Client: The target is a methyltransferase domain protein from Caulobacteraceae.

Target sequence: MRALQDIQGLKFPDDYVIRHFYKTGLHNRKGHVLEVGCAAGNNLMLYADYGWQVTGVDILPEALAQARHNLGPDATLIEASADDGLPAGITQPVDVVLLPNVLCYLRDEGVAALAKAVCAHAAPGASLFVRTRLIDDYRYSKGEPAGPDSFILDTVETGEAGLFHRFYSRDALVDLITGAFGVVNPSIFHIRFDNHQAGQLIANNSDLVIWGEMAS

Starting minibinder: GLSYVEMMGVLYEEPGLTEDDIDELVSKIDGLTEDDTQIIKDFALKVAADGEAVTDEELNEVEEIFANL

Here is the predicted structure of the unmutated complex.
């Protein structure tokens, strides 16, 4: 068990990742979890603590160095962009795919490539988890237009200035998840919240969480 | 002692937790002040009854308590 003081980056898993894990019974079995956009590995630490094989993909090498510190030597950590699907080196099959706060950074072509790769790696009945920002999130339209519902953000306060960002309507996201990712009968949660980060209030966040079993 | 994730796991998995069950669960957390114990008990009761009613502010408060133990 890691001491909380020794964890680099976020110390706790996303609350909806925790909900997904317990409500779908993942805590009672073993398997292989893949997280795309794993950052310092806060979500993967939950799975590793329950004896799962963990694989993390992130574009940022400094984030993966933190993830290596937090997860130890047994985790598979791969530096790659998700724009072209999934990198080599991911053991198949994958039983759980976590896509928290990653689709919003991908252009439509990248999302399509990722969905195809995820479907190709997934075990029959694999569980998919997605969390992403909706068009009513406060960041919408804050930056240069970059396509439909898409902007190069100027929001310095979140560290996202200069990043491409694609926002989703609820219906567009549900269609993507039930279509390209092949999820059947998804669970769906609309989350409207304010964040308190480093003493700053960041209001009017709006996310959708979708999870469910992939038909493939 | 009981960790944050372990507490949340019990709350999400176990149906029909009573107030006494919550009191016993929270008693397994080492190092809580009396005030923080009450905060965590109130939070745990909300999650057990309807986790959808818990706000992000309440989650952050509980996470901060655990982070400082």
């Amino acid at each position: 068990m890691r001491a909380l003081q020794d964890i680099q980056g976020l110390k706790f898993p996303d609350d909806y990742v925790i909900r997904h894990f317990y409500k779908t019974g993942l805590h009672n079995r073993k398997g292989h979890v893949l997280e795309v956009g794993c950052a310092a590995g806060n979500n993967l630490m939950l799975y590793a603590d329950y004896g799962w094989q963990v694989t993390g993909v992130d574009i940022l090498p400094e984030a993966l160095a933190q993830a290596r510190h937090n997860l130890g030597p047994d985790a598979t950590l791969i530096e790659a962009s998700a724009d072209d699907g999934l990198p080599a080196g991911i053991t198949q099959p994958v039983d759980v795919v976590l896509l928290p706060n990653v689709l919003c950074y991908l252009r439509d072509e990248g999302v399509a490539a990722l969905a195809k790769a995820v479907c190709a790696h997934a075990a029959p009945g694999a569980s998919l988890f997605v969390r992403t920002r909706l068009i009513d999130d406060y960041r919408y339209s804050k930056g240069e237009p970059a396509g439909p519902d898409s902007f190069i953000l100027d929001t310095v306060e979140t560290g996202e200035a200069g990043l491409f960002h694609r926002f989703y309507s609820r219906d567009a996201l549900v269609d993507l998840i039930t279509g390209a990712f092949g999820v059947v009968n998804p669970s769906i949660f609309h989350i409207r919240f304010d964040n308190h980060q480093a003493g700053q209030l960041i209001a009017n966040n709006s996310d959708l969480v979708i999870w469910g079993e992939m038909a493939s | 002692g009981l960790s944050y994730v372990e507490m949340m796991g019990v709350l999400y998995e176990e149906p029909g937790l009573t107030e006494d069950d919550i009191d016993e669960l929270v008693s397994k957390i080492d190092g809580l002040t009396e005030d923080d114990t009450q905060i965590i008990k109130d939070f745990a009761l909300k999650v057990a009854a309807d986790g959808e009613a818990v706000t992000d502010e309440e989650l952050n408060e509980v996470e901060e308590i655990f982070a400082n133990l």

Consultant: Every structure and every verdict on binding here is computed, not measured.

Client: The first round changes the binder's Glu52 to Asn, in a loop. What happens?

Consultant: Predicted affinity is about the same. Glu52 only grazes the target's Arg19 and Phe189, whereas Asn52 hydrogen-bonds to the target's Tyr16 and Arg19. The new bonds bring no clear gain, so the starting design remains the reference, the best so far against which each variant is judged.

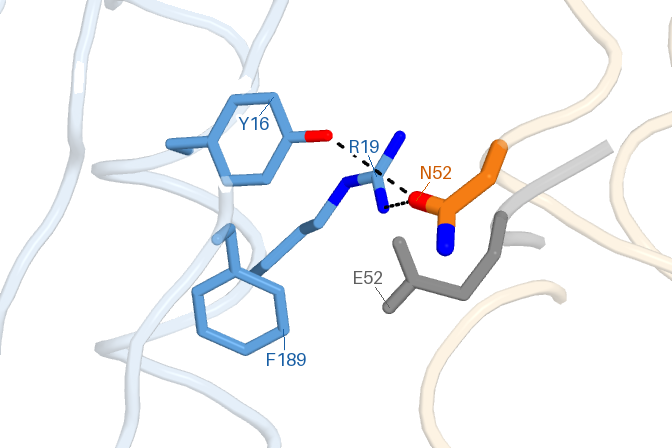
Glu52 to Asn, with the old side chain gray, the new one orange, and target Tyr16, Arg19 and Phe189 blue. The close-ups each come from a single predicted structure, whose polar contacts are dashed; the text follows the consensus of the predictions, so the two can differ.

Client: What about Glu13 to Thr, in the binder's first helix?

Consultant: It ranks higher and becomes the reference. Glu13 rests against target His27 and hydrogen-bonds to it, while Thr13 lies against target Tyr22. A short, uncharged side chain may suit this aromatic patch better than a long acid.

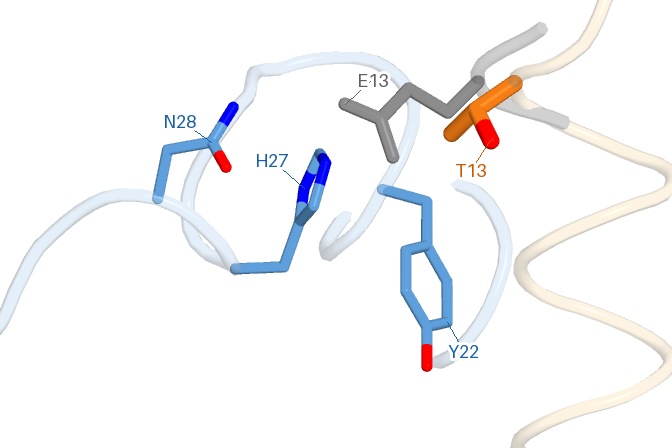
Glu13 to Thr, with target Tyr22, His27 and Asn28.

Client: Next come Gly51 to Glu in the binder's loop and Glu63 to Lys in its fourth helix.

Consultant: Predicted affinity increases greatly, and both are carried forward. Gly51 offers a backbone hydrogen bond to target Arg19; Glu51 lies along that arginine and forms a salt bridge with target Lys23. Binder position 63 keeps its contact with target Phe12, but as lysine it also pairs with target Asp15, which gains a hydrogen bond from binder Tyr4 as well. Each substitution meets a target charge with its opposite, which probably explains the gain, though their shares cannot be separated.

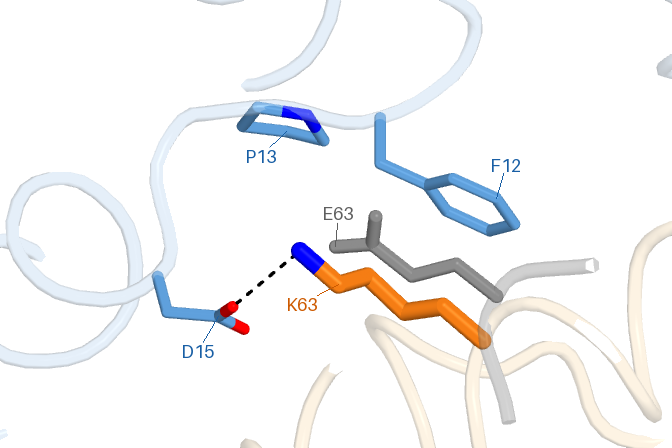
Glu63 to Lys, with target Phe12, Pro13 and Asp15.

Client: How does the binder fare with Met8 to Leu in the first helix and Leu59 to Asp in the fourth?

Consultant: The pair is disfavored by the calculation and is dropped. Leu8 sits against target Ile18, which Met8 hardly reaches. Asp59, however, puts a negative charge beside target Asp15, where leucine made a neutral contact. Binder Tyr12 also loses its backbone hydrogen bond to target Lys23, and binder Ala67 leaves target Phe12. Repulsion between the acids is a plausible cause, but Leu8 may contribute.

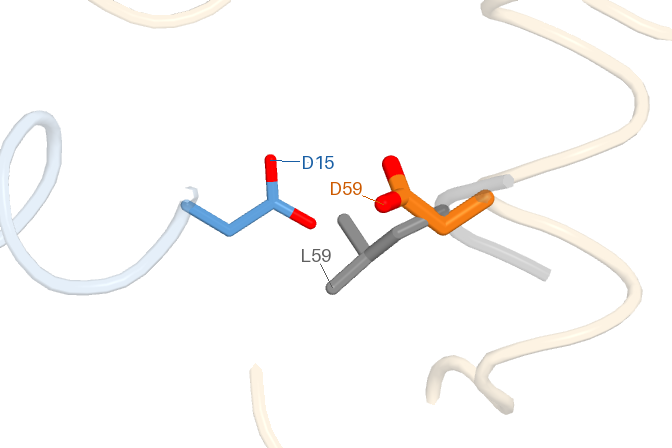
Leu59 to Asp, with target Asp15.

Client: And Asp56 to Gln with Ala67 to Leu, both in the binder's fourth helix?

Consultant: This variant is expected to be a stronger binder and is the new reference. Gln56 keeps the aspartate's contact with target Phe193 and adds a hydrogen bond to target Asp15. Leu67 reaches the target's Lys11 as well as Phe12. Elsewhere, binder Val5 trades target Tyr22 for Met1, binder Tyr12 hydrogen-bonds to target Arg19, and binder Thr13 meets target His27. Replacing an acid near Asp15 and covering more nonpolar surface could both help.

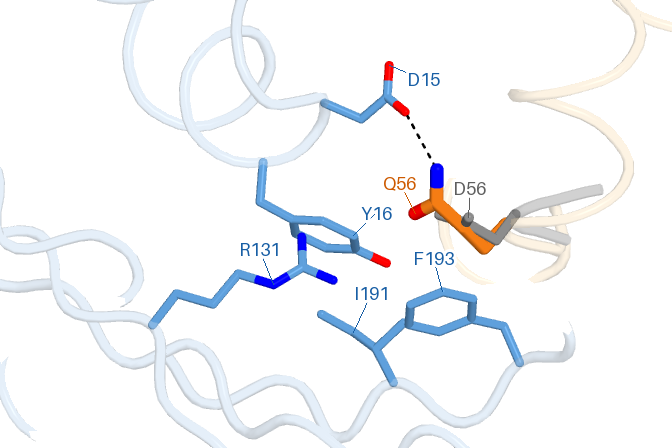
Asp56 to Gln, with target Asp15, Tyr16, Arg131, Ile191 and Phe193.

Client: What does Val5 to Phe do in the binder's first helix?

Consultant: Predicted affinity decreases sharply, so valine stays. Val5 touches the target's Met1 and Pro13. The ring keeps those and adds the target's Ile18, Leu46 and Asp49, with a backbone hydrogen bond to Tyr22. Yet binder Thr13 loses target His27, and binder Glu57 loses target Phe193. The extra bulk may shift the binder at the expense of contacts farther away.

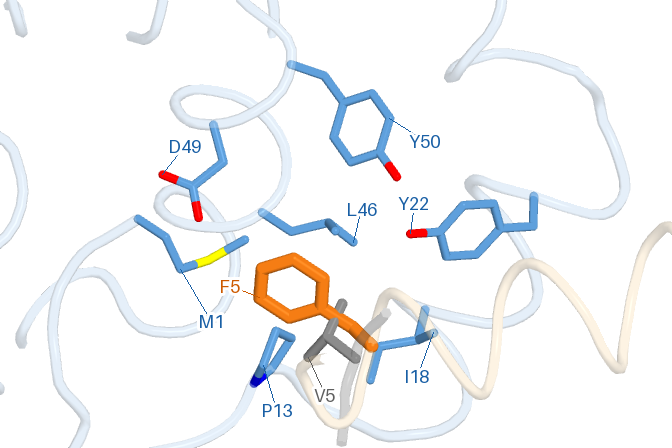
Val5 to Phe, with target Met1, Pro13, Ile18, Tyr22, Leu46, Asp49 and Tyr50.

Client: The next round combines Tyr12 to Trp in the binder's first helix with Glu57 to Val in its fourth.

Consultant: That ranks lower, and neither is kept. Tyr12 contacts the target's Ile18, Arg19, Tyr22 and Lys23; tryptophan loses Ile18 and the hydrogen bonds to Arg19 and Lys23. Glu57 lies against target Phe193 and bonds to the backbone of target Asp194 despite their like charges, while valine scarcely reaches either. Binder Glu51 and Glu52 gain salt bridges to Arg19, apparently too little to offset the losses at one or both sites.

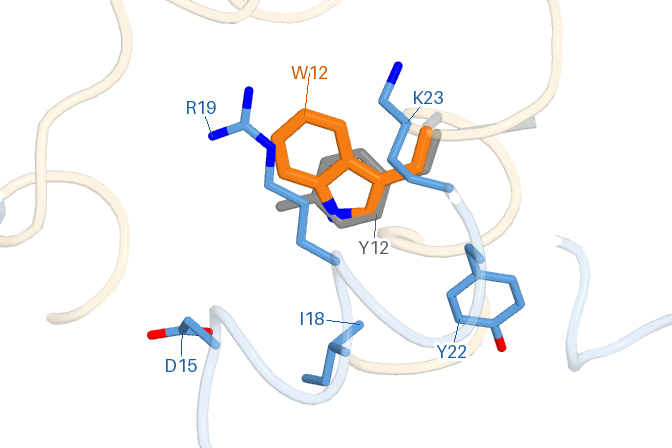
Tyr12 to Trp, with target Asp15, Ile18, Arg19, Tyr22 and Lys23.

Client: What if the binder takes Val5 to Lys and Gln56 to Tyr?

Consultant: It is expected to be a much weaker binder, and the reference stands. The variant cannot be placed reliably on the target, so there are no new contacts to interpret. Lysine might disturb valine's nonpolar seat by target Met1 and Pro13, and tyrosine might forfeit glutamine's bond to target Asp15, but both ideas are conjecture.

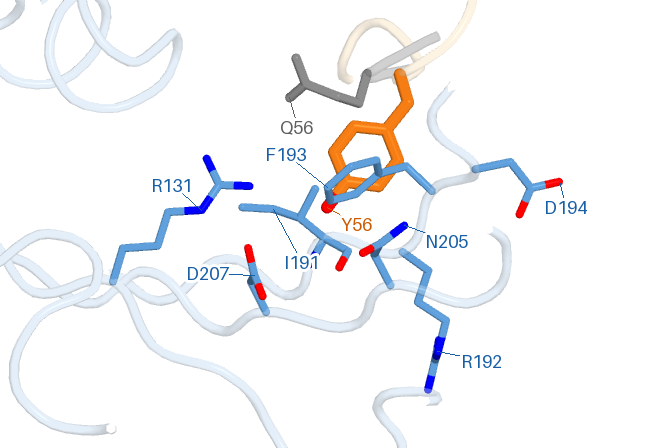
Gln56 to Tyr, with the variant overlaid on the reference pose and target residues including Arg131, Ile191, Arg192, Phe193 and Asp194.

Client: How about the binder's Leu59 to Phe alone?

Consultant: It ranks level with the reference, which keeps leucine. Either side chain rests against target Asp15, and binder Tyr12 loses its backbone bond to target Lys23 without evident cost. The position seems to have room for a larger neutral group.

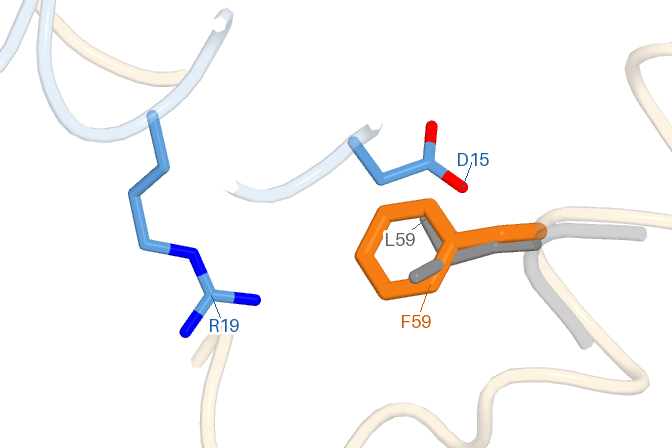
Leu59 to Phe, with target Asp15 and Arg19.

Client: And Leu59 to Phe together with Ala48 to Val, in the binder's third helix?

Consultant: Again the calculation has no clear preference, and the reference is unchanged. Neither alanine nor valine at 48 makes a lasting contact with the target, and Phe59 takes over leucine's contact with target Asp15.

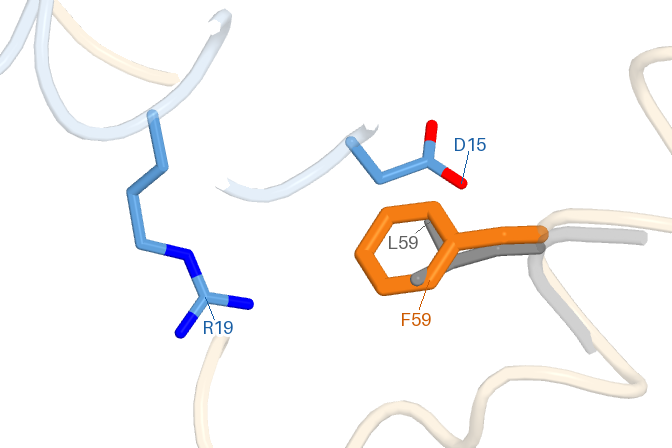
Leu59 to Phe in the paired variant, beside target Asp15 and Arg19.

Client: What follows from Glu6 to Leu, in the binder's first helix, plus Leu59 to Lys?

Consultant: Together they are predicted to impair binding and are set aside. Glu6 leans on target Met1, whereas Leu6 only brushes the target's Tyr22 and Tyr50. Lys59 touches target Asp15 but forms no salt bridge, so neighboring opposite charges need not pair. Binder Val5 loses Met1, and binder Tyr12 loses its hydrogen bond to target Arg19, which now pairs with binder Glu51 and Glu52. Either substitution could be responsible.

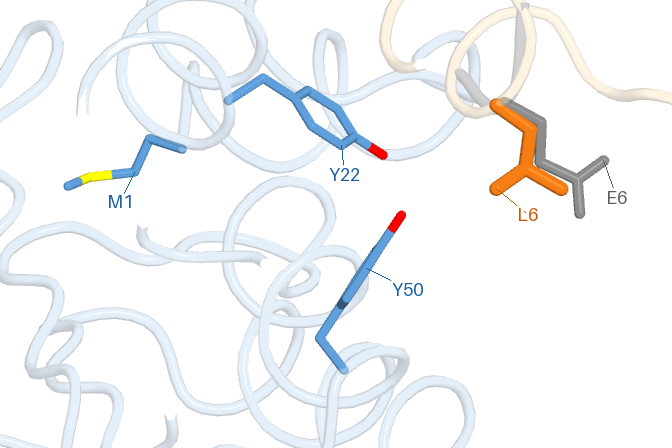
Glu6 to Leu, with target Met1, Tyr22 and Tyr50.

Client: Now take Glu57 to Met and Lys63 to Asp in the binder.

Consultant: These are strongly disfavored by the calculation and go no further. Asp63 still touches target Phe12, but the salt bridge with target Asp15 gives way to two acids side by side. Met57 loses the contact with target Phe193 and the bond to the backbone of target Asp194. The charge reversal probably hurts, though the losses at 57 may matter too.

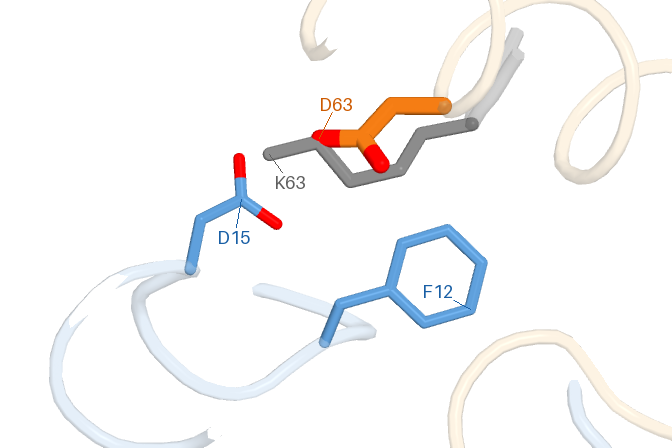
Lys63 to Asp, with target Phe12 and Asp15.

Client: What about two binder loop substitutions, Ser3 to Asn and Glu51 to Arg?

Consultant: Predicted affinity decreases, so the reference holds. Position 3 touches target Met1 either way. Arg51 has no persistent target contact, giving up glutamate's hold on target Arg19 and Lys23. Those positive residues plausibly repel it, although this round does not isolate that effect.

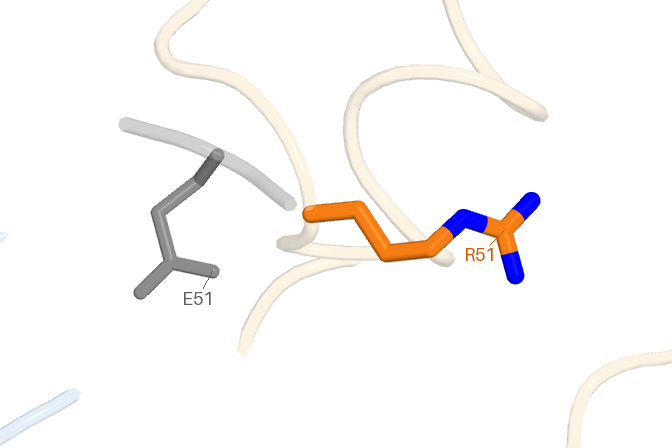
Glu51 to Arg, with the reference binder overlaid on the variant's pose.

Client: And the binder's Glu6 to Gln with Leu67 to Phe?

Consultant: The ranking hardly moves, and neither is adopted. Gln6 still meets target Met1, and Phe67 covers the target's Lys11 and Phe12 as leucine does. Binder Lys63 adds packing against target Asp15, while binder Val5 slips off Met1. Position 6 appears not to need its charge, and 67 seems to accept either large hydrophobic residue.

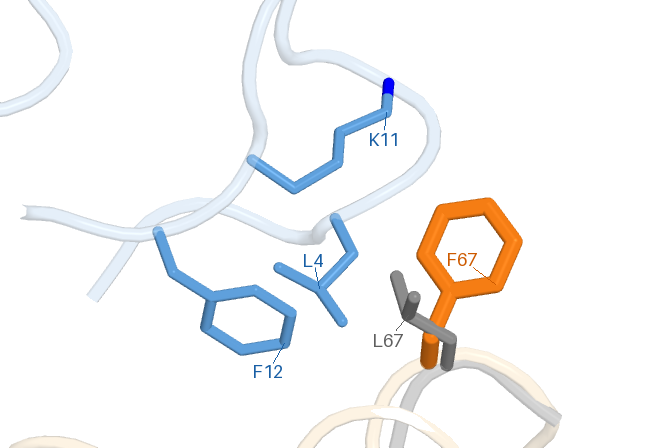
Leu67 to Phe, with target Leu4, Lys11 and Phe12.

Client: How do Lys63 to Arg and Leu67 to Pro fare in the binder's fourth helix?

Consultant: They are expected to give a weaker binder and are not retained. Arg63 preserves the contact with target Phe12 and the salt bridge to target Asp15. Pro67 leaves the target's Lys11 and Phe12 and only skims Leu4. The binder's terminal Asn68 and Leu69 pick up target Met1 and Arg2 respectively, while its Val5 and Glu6 lose Met1. Proline is the likelier culprit, since it removes packing and tends to disrupt helices.

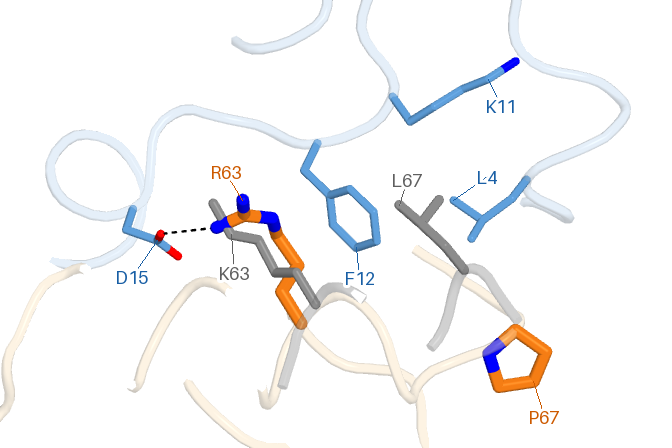
Lys63 to Arg and Leu67 to Pro, with target Leu4, Lys11, Phe12 and Asp15.

Client: What happens with Glu51 to Asp and Glu52 to Asn in the binder's loop?

Consultant: Predicted affinity is essentially unchanged, and the reference stays. Asp51 keeps the salt bridge to target Lys23 and replaces packing against target Arg19 with a backbone hydrogen bond. Asn52 also bonds to Arg19, while binder Tyr12 ceases to. This suggests that charge matters more than length at 51.

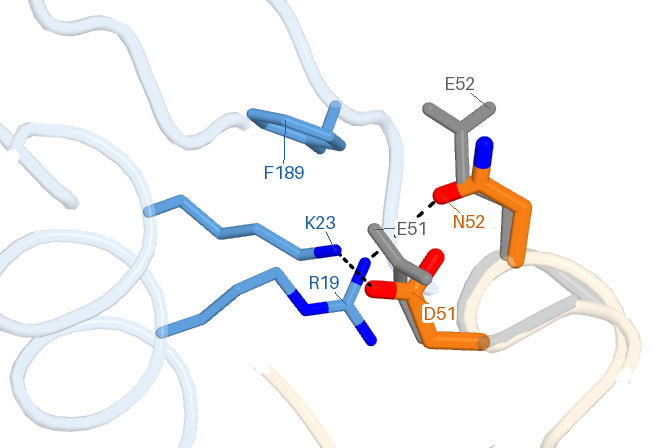
Glu51 to Asp and Glu52 to Asn, with target Arg19, Lys23 and Phe189.

Client: And Glu57 to Leu with Lys63 to Val in the binder?

Consultant: That variant ranks far lower and is dropped. Leu57 loses glutamate's contacts with target Phe193 and Asp194. Val63 touches target Phe12 but cannot form a salt bridge with target Asp15. That aspartate also loses its hydrogen bond from binder Tyr4 and gains one from binder Tyr12, which leaves target Tyr22. Hydrophobic side chains seem unable to replace the polar interactions at one or both positions.

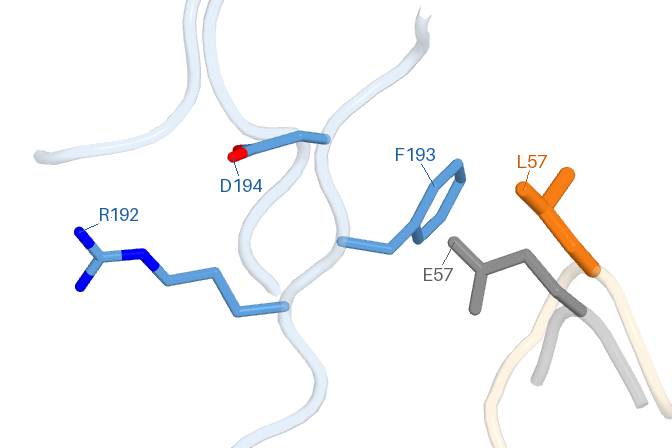
Glu57 to Leu, with target Arg192, Phe193 and Asp194.

Client: Which design ranks highest overall?

Consultant: The reference from the fifth round, carrying Glu13 to Thr, Gly51 to Glu, Asp56 to Gln, Glu63 to Lys and Ala67 to Leu. It ranks far above the start, and its interface is predicted with confidence.

Its sequence: GLSYVEMMGVLYTEPGLTEDDIDELVSKIDGLTEDDTQIIKDFALKVAADEEAVTQEELNEVKEIFLNL

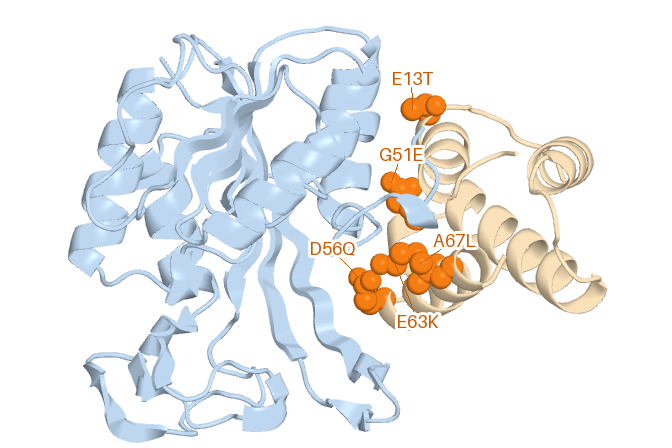
The whole final complex, with the target pale blue, the binder pale orange and the side chains that differ from the start as orange spheres.

Client: So what does this target want from a binder?

Consultant: The predictions favor complementary charges: an acid at binder position 51 for target Lys23, and a base at 63 for target Asp15, supported by hydrogen bonds from binder Tyr4 and Gln56. They also favor a large hydrophobic residue at 67 over target Lys11 and Phe12, and keeping binder Glu57 against target Phe193 and the Asp194 backbone. In the binder's first helix, they prefer compact Val5, small, neutral Thr13, and Tyr12 lying across the target helix from Ile18 to Lys23. Binder position 59 accepts leucine or phenylalanine.

The clearest thing to avoid is a bulky ring at binder position 5. Lower-ranked designs also carry a base at 51, an acid or valine at 63, either charge at 59, a hydrophobic residue at 57, tryptophan at 12 or proline at 67. Only the preferences at 5 and 13 and the tolerance at 52 and 59 rest on single substitutions; the others are inferred from pairs and their modelled contacts.